Edits to an antibody Fv against a YCII-related domain-containing protein

The binder, an antibody Fv, covered a surface of helices, strands and loops on a YCII-related domain-containing protein from Mycobacteriales. This surface combined acidic side chains, a largely nonpolar patch bordered by arginine, and strand backbone available for hydrogen bonding. All structures and binding outcomes described here were computed, and none was measured.

Target sequence: MALFAVEYTYSDATASARDEHRPKHRAWLGDLVEQGTVRATGPWTDGSGALILVDVADEAAARELMAQDPFAQRDLVDAVRITGWNPVMGVFNS

Starting Fv sequence: VH: QVQLVQSGAEVKKPGSSVKVSCKASGYTYDWYRMHWVRQAPGQGLEWMGIIRTFTKSPYYNQRFKGRVTITADESTSTAYMELSSLRSEDTAVYYCARNDSPTDAFAYWGQGTLVTVSS VL: DIVMTQTPLSLSVTPGQPASISCRSSQSVVTSGGIILLHWYLQKPGQSPQLLIYKVSNRASGVPDRFSGSGSGTDFTLKISRVEAEDVGVYYCMQNLQEPRTFGQGTKLEIK

This is the structural model for those sequences.
């Protein structure tokens, strides 16, 4: 298993729709946090996107996982960047 | 910088099919939307459809229903548009286009692919 | 479908003079959150279209300040304060609110 930094980019054009569907999005993320698959998640402080740290086998697994996001299913995420991440120090280095 | 590079010009007979490719490079994203727009000679722009590359969920302009298929291969960053049962009025330049988050508009366009349908 | 109607369809302008292009939508192009998804493109001869103005009034990167957009409701306007030779081409408005996405018919700008 490896860590991947998943970066969402949001458009302000989808803000109202994201508000409407956020409960389902958060429920989906909450289940993954409980399973240990999502290690941390939260929006950028300016609201322009989000960071989601996932613990999965590889980049393809990260893509398949994030395609299940209720936000993704409703076309509410404008772009996704997935980068392998090696947590050398801090709370994620175990 | 983002570039959209399309496959080369094609000459087709009526009743056949064409598949145009659009390869994205210079991108910082693994997931995006890709649109297809065509332009007949001397005519305006006509939106054909979209593929959402992450969910592979297409939507087609009703005008083309049954004849257009839009797909994506994320491993090669390439989108495809296939138009079947070609007619002479399908002679056009076919563009791929991609929107970005700041504008919500087509900020990036391919160079265009001329498809000529003649008997 | 949202129909976008441009006027005029053709425009011939003396260099240095202003130009104005109108675009009407058959229905609202505004998101529930108040964002207006009305955009303008310029297609220069022999080139792909390029984004000129987005969300009514915002100039795309590299677009000169002689280009401006305005409008509200269903009525939108693109203005060029002083037309130059490189402004020749076809101007399209477009809505990006709902599928299918739709363009206006285009306005061909020529130099007298």
């Amino acid at each position: 298993m490896a860590l991947f930094a998943v970066e969402y980019t949001y458009s302000d054009a989808t803000a109202s729709a994201r508000d409407e569907h956020r409960p389902k999005h958060r429920a989906w993320l909450g289940d993954l946090v409980e399973q240990g698959t999502v290690r941390a998640t939260g929006p950028w402080t300016d609201g322009s996107g989000a960071l989601i740290l996932v613990d999965v086998a590889d980049e393809a697994a990260a893509r398949e996982l994030m395609a299940q996001d209720p936000f993704a299913q409703r076309d509410l995420v404008d772009a996704v960047r997935i980068t392998g991440w090696n947590p050398v120090m801090g709370v994620f280095n175990s | 910088q983002v570039q959209l590079v399309q496959s080369g010009a094609e000459v087709k007979k009526p009743g056949s099919s064409v598949k145009v490719s659009c390869k994205a490079s210079g991108y910082t994203y693994d997931w995006y939307r890709m649109h297809w727009v065509r332009q007949a000679p001397g005519q305006g722009l006509e939106w054909m459809g979209i593929i959402r590359t992450f969910t592979k969920s297409p939507y087609y302009n009703q005008r083309f229903k049954g004849r257009v298929t839009i797909t994506a291969d994320e491993s090669t960053s390439t989108a495809y548009m296939e138009l079947s049962s070609l007619r002479s009025e399908d002679t056009a330049v076919y563009y791929c286009a991609r929107n970005d988050s700041p504008t919500d508009a087509f900020a990036y366009w391919g160079q265009g692919t001329l498809v000529t349908v003649s008997s | 479908d949202i129909v976008m109607t441009q006027t005029p369809l053709s425009l011939s302008v003396t260099p240095g003079q202003p130009a104005s292009i109108s675009c009407r939508s058959s229905q609202s192009v505004v998101t529930s959150g108040g964002i207006i998804l009305l955009h303008w493109y310029l297609q220069k001869p022999g080139q792909s279209p390029q984004l000129l103005i987005y969300k009514v009034s915002n100039r795309a990167s590299g677009v000169p300040d002689r280009f401006s957009g305005s409008g509200s409701g269903t009525d939108f306007t693109l203005k060029i304060s002083r037309v130059e030779a490189e402004d020749v081409g076809v101007y399209y408005c477009m809505q990006n609110l709902q599928e299918p996405r739709t363009f206006g018919q285009g306005t061909k700008l020529e130099i007298k």

Residues are numbered sequentially along each chain, without an antibody numbering scheme. Each mutant was built on, and compared with, the best design so far, termed the baseline.

1. Heavy-chain R33A/light-chain S32L was predicted to destabilize the complex severely. Heavy-chain Arg33 had formed salt bridges with target Asp75 and Asp78 and a hydrogen bond to the Asp75 backbone, whereas light-chain Ser32 had only grazed target Ser16. The mutant could not be placed reliably on the target. Removing a positive charge from this acidic site was the likelier cause, although the edits were not separated.

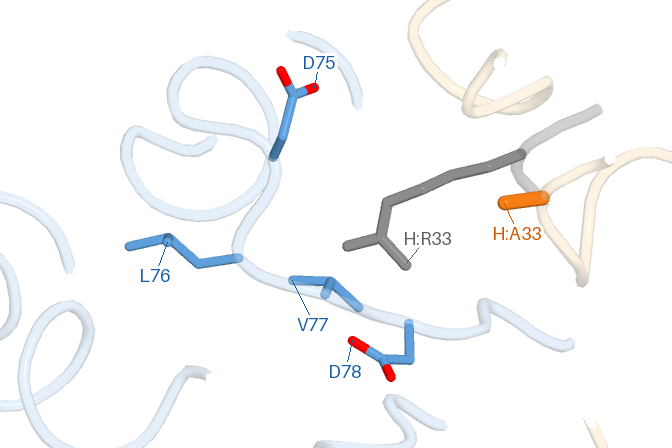
Heavy-chain R33A near target Asp75 and Asp78, with the old side chain in gray, the new one in orange and target residues in blue. Here and below, any dashes link polar atoms that lie close in one sampled model; the description keeps to bonds found in a majority of the models.

2. Heavy-chain S101A/D104P was computed to be highly unfavorable, and no dependable binding mode emerged. In CDR-H3, Ser101 had hydrogen-bonded to target Asp78, and Asp104 to target Ser11. Neither new side chain could make such bonds, and proline may also have distorted the loop.

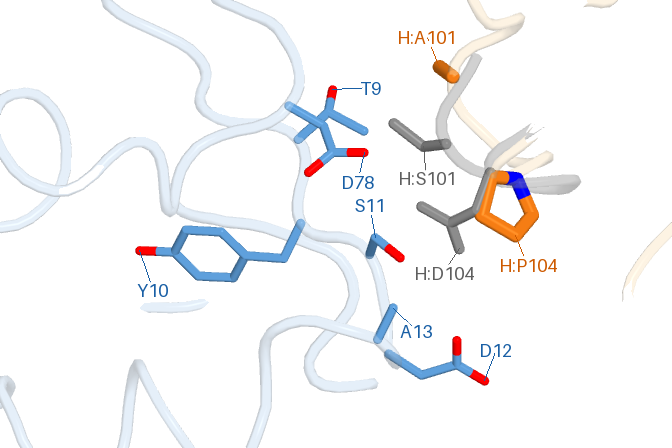
Heavy-chain S101A/D104P, overlaid on the baseline pose, with target Ser11, Asp12 and Asp78.

3. Heavy-chain R33V/light-chain T31F gave a far poorer predicted binder whose position on the target was uncertain. Short and uncharged, valine could not replace the salt bridges from heavy-chain Arg33 to target Asp75 and Asp78. Light-chain Thr31 had made only marginal contact with target Ala13, though a bulky ring there may have added to the cost.

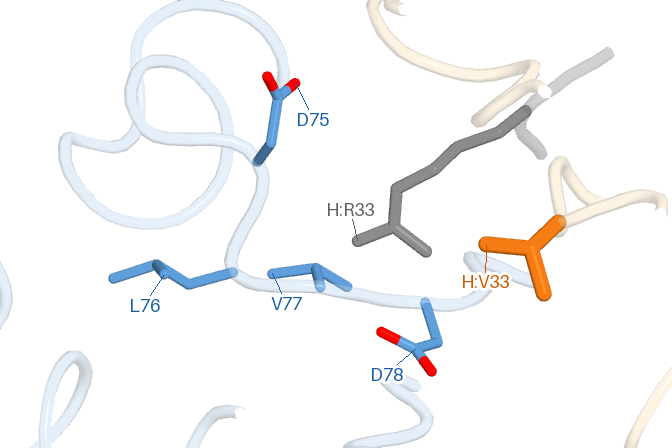
Heavy-chain R33V beside target Asp75 through Asp78.

4. Heavy-chain D30T/light-chain I35V was expected to reduce affinity sharply. Heavy-chain Asp30 had formed a salt bridge with target Arg63 and hydrogen bonds to the backbone of target Val80 and Ile82. Light-chain Ile35 had rested against target Asp12 and Ala13. The edits removed a charge and trimmed a packing side chain, but with no reliable model of the mutant complex, their shares of the loss were unknown.

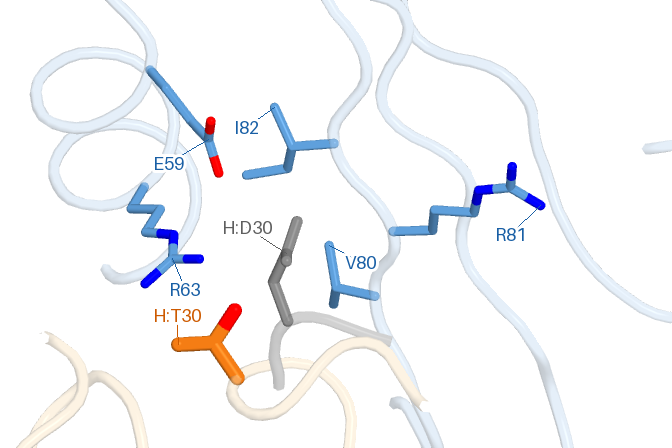
Heavy-chain D30T, overlaid on the baseline pose, with target Glu59, Arg63, Val80 and Ile82.

5. Heavy-chain T28V/F54Y was predicted to diminish binding greatly, leaving no well-defined complex. Heavy-chain Thr28 had merely brushed target Arg81, while Phe54 of CDR-H2 had packed against target Arg63, Met66 and Ala67. A tyrosine hydroxyl may have been hard to accommodate in that largely nonpolar contact, although T28V could also have contributed.

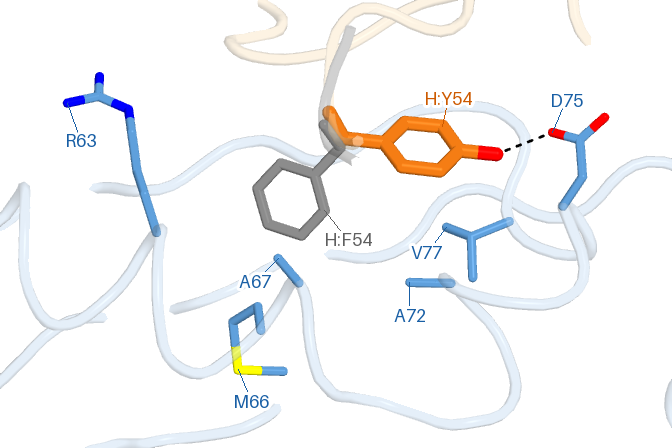
Heavy-chain F54Y with target Arg63, Met66, Ala67 and Ala72.

6. Heavy-chain W31Y was computed to be favorable and became the baseline. Trp31 of CDR-H1 had lain against target Ala72, Val77 and Val80 and shared a backbone hydrogen bond with Val80. The smaller, more polar tyrosine held no consistent target contact in this model, so the contacts did not explain the gain.

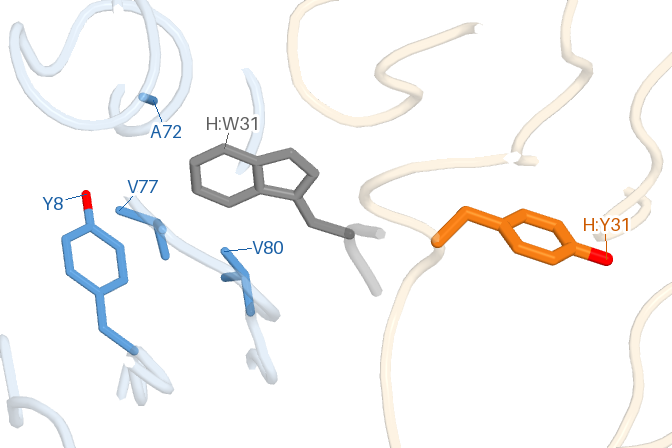
Heavy-chain W31Y with target Tyr8, Ala72, Val77 and Val80.

7. Heavy-chain R33K/P102K was expected to enhance affinity, and both edits were carried forward. Heavy-chain Lys33 kept the salt bridges to target Asp75 and Asp78 without arginine's hydrogen bond to the backbone, and Lys102 of CDR-H3 had no persistent partner. Nearby, heavy-chain Tyr31 gained a hydrogen bond to target Glu59, while heavy-chain Tyr29 and Asp30 gained packing with target Thr9 and Arg81, respectively. Light-chain Gly33 lost its hydrogen bond to target Ser16, and light-chain Ile35 its contact with target Asp12. Set beside the alanine and valine mutants, this suggested that positive charge mattered at heavy-chain position 33, although neither edit could be credited alone.

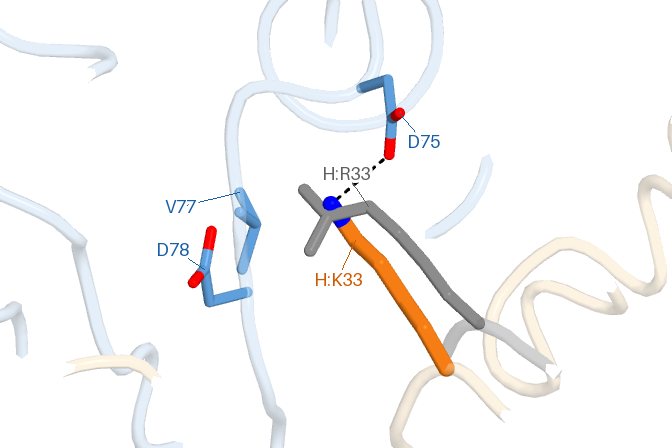
Heavy-chain R33K with target Asp75, Val77 and Asp78.

8. Heavy-chain D104N produced a much poorer predicted binder. Asparagine preserved the hydrogen bond to target Ser11 and removed a negative charge close to target Asp78, which would ordinarily relieve repulsion. The local contacts therefore left the loss unexplained.

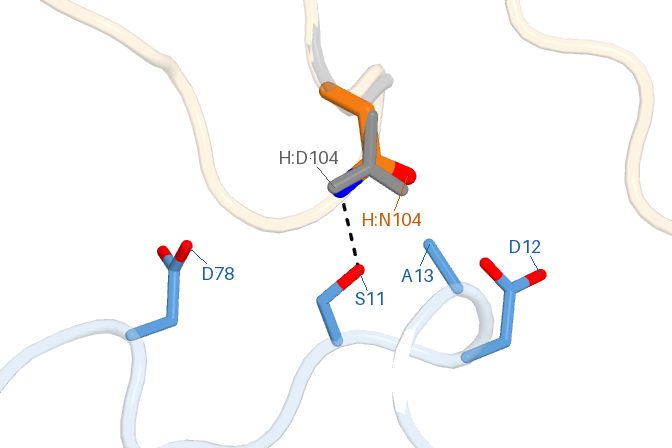
Heavy-chain D104N with target Ser11, Asp12, Ala13 and Asp78.

9. Heavy-chain F54V/light-chain L37V was predicted to destabilize the complex. In the baseline, heavy-chain Phe54 spanned target Arg63, Met66, Ala67, Ala72 and Val80; valine retained only the Val80 packing and a backbone hydrogen bond to Arg63. Shortening light-chain Leu37 removed its contact with target Ala13. Reduced nonpolar burial at either site or both was a plausible cause.

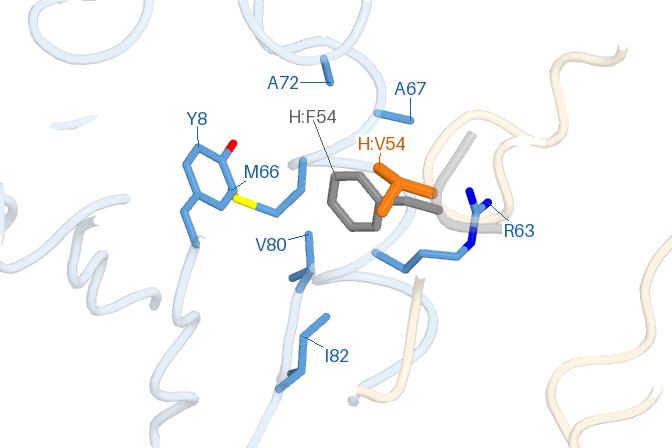
Heavy-chain F54V with target Arg63, Met66, Ala67, Ala72 and Val80.

10. Light-chain L97S was computed to be unfavorable. Neither leucine nor serine at this CDR-L3 position engaged the target consistently, but the hydrogen bond from heavy-chain Tyr31 to target Glu59 disappeared. The effect was presumably indirect, perhaps arising from altered packing within the Fv.

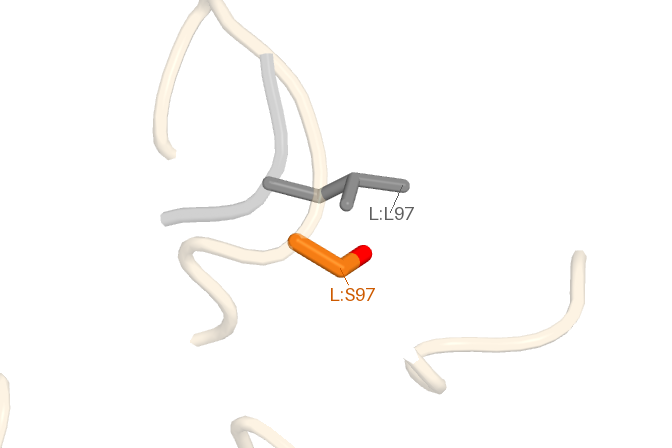
Light-chain L97S, with no target residue near enough to be drawn.

11. Heavy-chain T53L was expected to leave affinity about the same and was not retained. Threonine and leucine alike made only glancing contact with target Arg63, so the larger, more hydrophobic side chain apparently found little to bury at this CDR-H2 position.

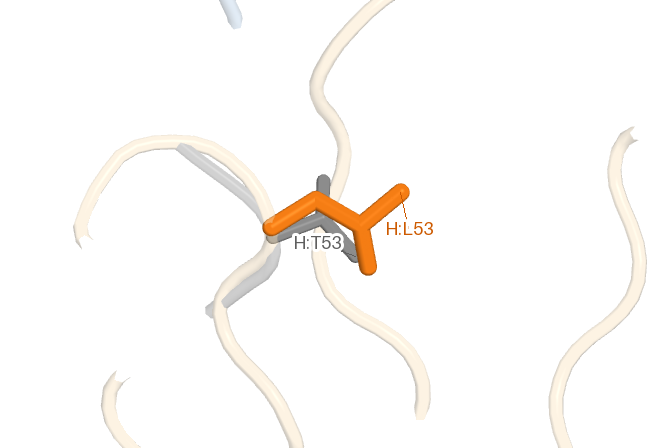
Heavy-chain T53L, with no target residue within drawing range.

12. Heavy-chain Y29V/light-chain S32D was predicted to boost binding, and this mutant became the baseline. Heavy-chain Tyr29 had contacted target Thr9, Ala79 and Val80, whereas valine packed against Ala79 alone. Light-chain Asp32, like the serine before it, scarcely reached target Ser16. These contacts did not account for the improvement, which could have come from either edit.

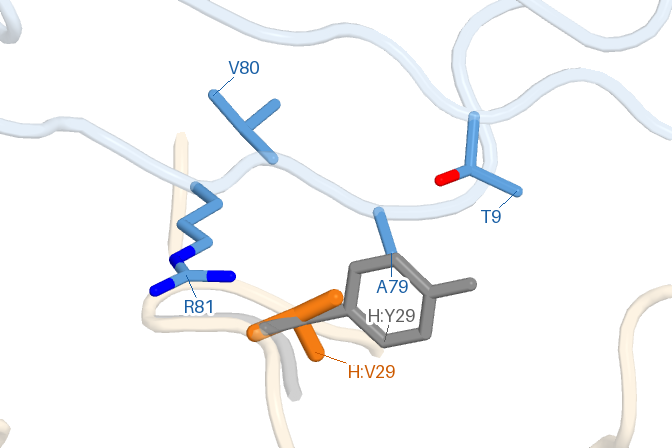
Heavy-chain Y29V with target Thr9, Ala79, Val80 and Arg81.

13. Light-chain G33N was computed to be roughly neutral, and the baseline stood. Where glycine had only skimmed target Ser16, asparagine packed against it and hydrogen-bonded to the backbone of target Asp12. Light-chain Thr31 and Ile35 also gained contact with target Ala13 and Asp12, respectively. The cost of desolvating an amide or replacing a flexible glycine may have offset these additions.

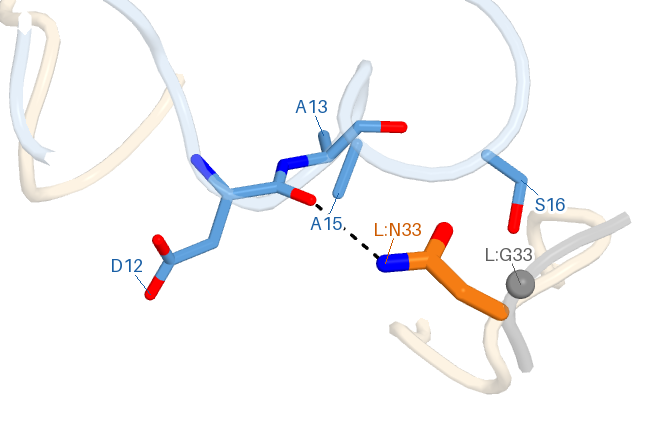
Light-chain G33N with target Asp12, Ala13, Ala15 and Ser16.

14. Heavy-chain N99Q left predicted binding essentially unchanged and was not adopted. Asparagine had made no lasting target contact, and the longer glutamine just reached target Asp78. That aspartate meanwhile lost its packing with heavy-chain Lys33 and its hydrogen bond with heavy-chain Ser101, suggesting that these particular contacts could be rearranged at little cost.

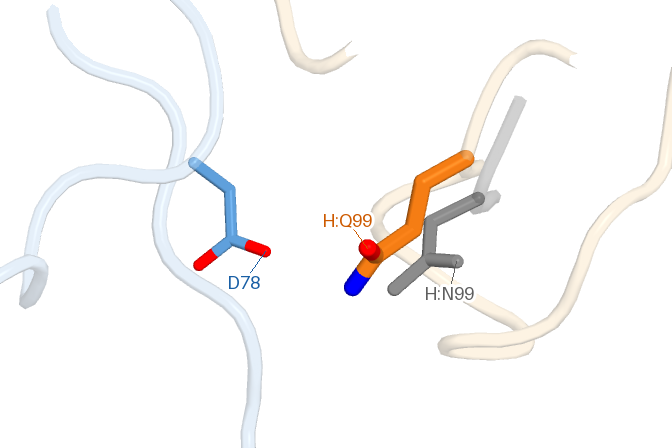
Heavy-chain N99Q beside target Asp78.

15. Heavy-chain D30T, this time alone, was predicted to destabilize the complex strongly. Despite lying near target Glu59, the aspartate had packed against target Arg81 and hydrogen-bonded to the backbone of target Val80 and Ile82. Threonine only rested against target Arg63. Heavy-chain Val29 lost contact with target Ala79, and heavy-chain Tyr31 exchanged target Glu59 and Arg63 for Arg81. New packing of heavy-chain Tyr32 against target Ala79 and a salt bridge from heavy-chain Glu74 to target Arg63 did not compensate. The aspartate thus appeared to hold CDR-H1 in register with the target strand, and its loss may have been enough to explain mutant 4.

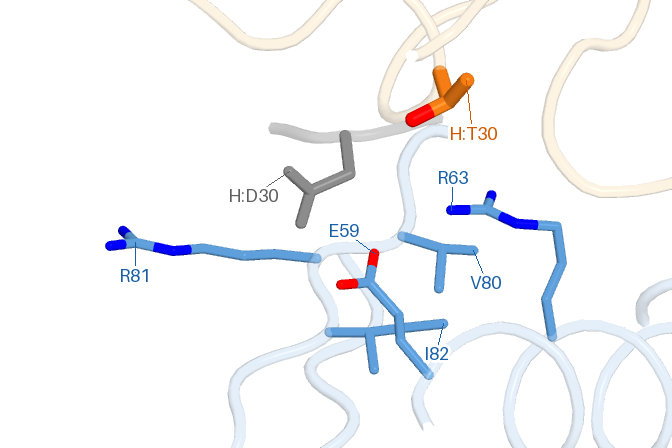
Heavy-chain D30T with target Glu59, Arg63, Val80, Arg81 and Ile82.

16. Heavy-chain D104N, repeated on the newer baseline, was expected to reduce affinity, though less steeply than before. Here asparagine lost the hydrogen bond to target Ser11 and only brushed that residue and Ala13. Target Asp12 gained packing with light-chain Ile35 and a salt bridge with light-chain Lys55. Because mutant 8 had suffered with the Ser11 bond intact, that bond alone could not explain the preference for aspartate.

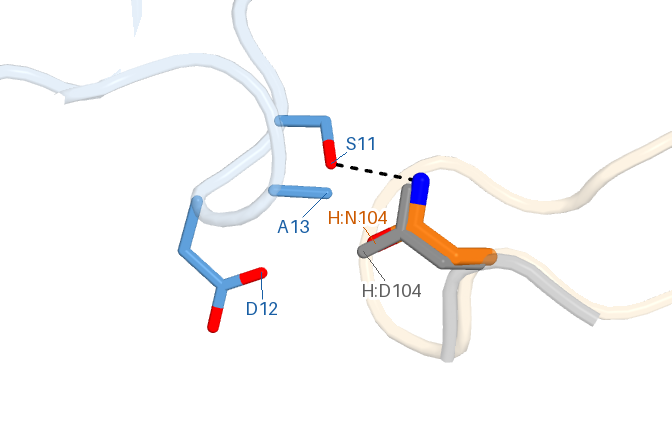
Heavy-chain D104N with target Ser11, Asp12 and Ala13.

17. Heavy-chain K33L was computed to be very unfavorable, and the Fv could not be positioned with confidence. Lysine had formed a salt bridge with target Asp75 and lain against target Asp78; leucine offered hydrocarbon bulk without charge. This single edit supported the inference that the acidic site needed a cationic partner.

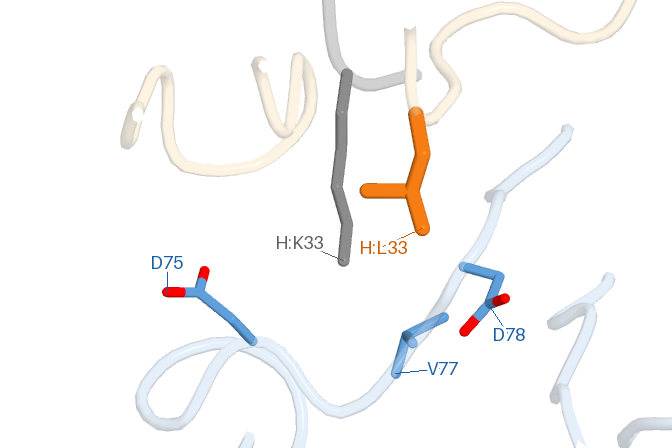
Heavy-chain K33L with target Asp75, Val77 and Asp78.

18. Light-chain G33N/I35V was neither a clearly better nor a clearly poorer predicted binder, and the baseline was kept. Asparagine again hydrogen-bonded to the backbone of target Asp12 and packed against target Ser16. Valine preserved isoleucine's contact with target Ala13, which light-chain Thr31 now also touched. This edge of the interface appeared tolerant of modest changes in size.

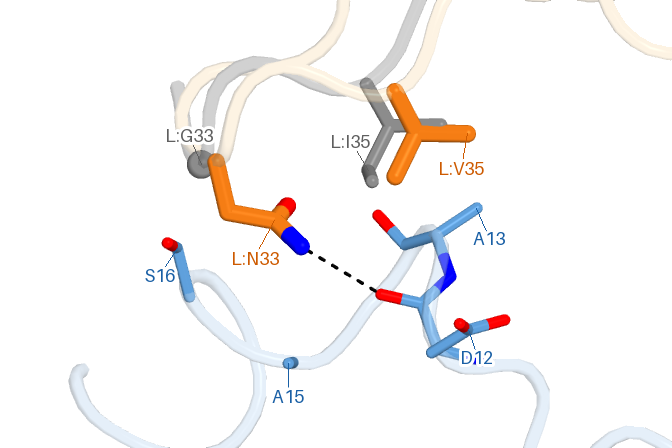
Light-chain G33N/I35V with target Asp12, Ala13, Ala15 and Ser16.

The best design overall was mutant 12, which carried heavy-chain Y29V/W31Y/R33K/P102K and light-chain S32D. It was a far better predicted binder than the starting Fv, and its interface was modelled with confidence.

Final Fv sequence: VH: QVQLVQSGAEVKKPGSSVKVSCKASGYTVDYYKMHWVRQAPGQGLEWMGIIRTFTKSPYYNQRFKGRVTITADESTSTAYMELSSLRSEDTAVYYCARNDSKTDAFAYWGQGTLVTVSS VL: DIVMTQTPLSLSVTPGQPASISCRSSQSVVTDGGIILLHWYLQKPGQSPQLLIYKVSNRASGVPDRFSGSGSGTDFTLKISRVEAEDVGVYYCMQNLQEPRTFGQGTKLEIK

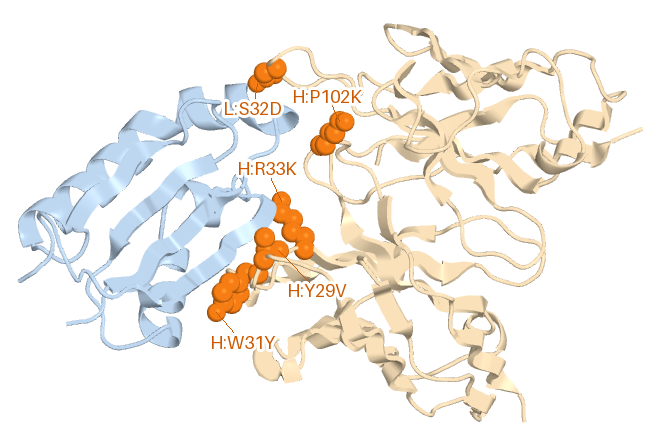
The final complex, with the target in pale blue, the binder in pale orange and side chains that differ from the start as orange spheres.

Against this target, the predictions favored an interface carried mainly by the heavy chain. Heavy-chain position 33 called for a long, positively charged side chain facing target Asp75 and Asp78, with heavy-chain Arg52 also pairing with Asp75. Aspartate was preferred at heavy-chain position 30, where it bonded to the target strand at Val80 and Ile82. Tyrosine was preferred to tryptophan at heavy-chain position 31; in the final model it hydrogen-bonded to target Glu59 and packed against target Arg63, Val80 and Ile82. Phenylalanine appeared to suit heavy-chain position 54, covering the patch around target Met66, Ala67 and Ala72, although it was replaced only in double mutants. Aspartate was also favored over asparagine at heavy-chain position 104, near target Ser11.

The predictions argued against nonpolar residues at heavy-chain position 33, serine in place of light-chain Leu97 and, less certainly, shrinking or hydroxylating heavy-chain Phe54. They also argued against neutralizing heavy-chain Asp30 or Asp104 merely because an acidic target residue lay nearby. Extra contacts from light-chain CDR-L1 to the target helix bearing Asp12, Ala13 and Ser16 were tolerated but brought no clear gain in predicted affinity.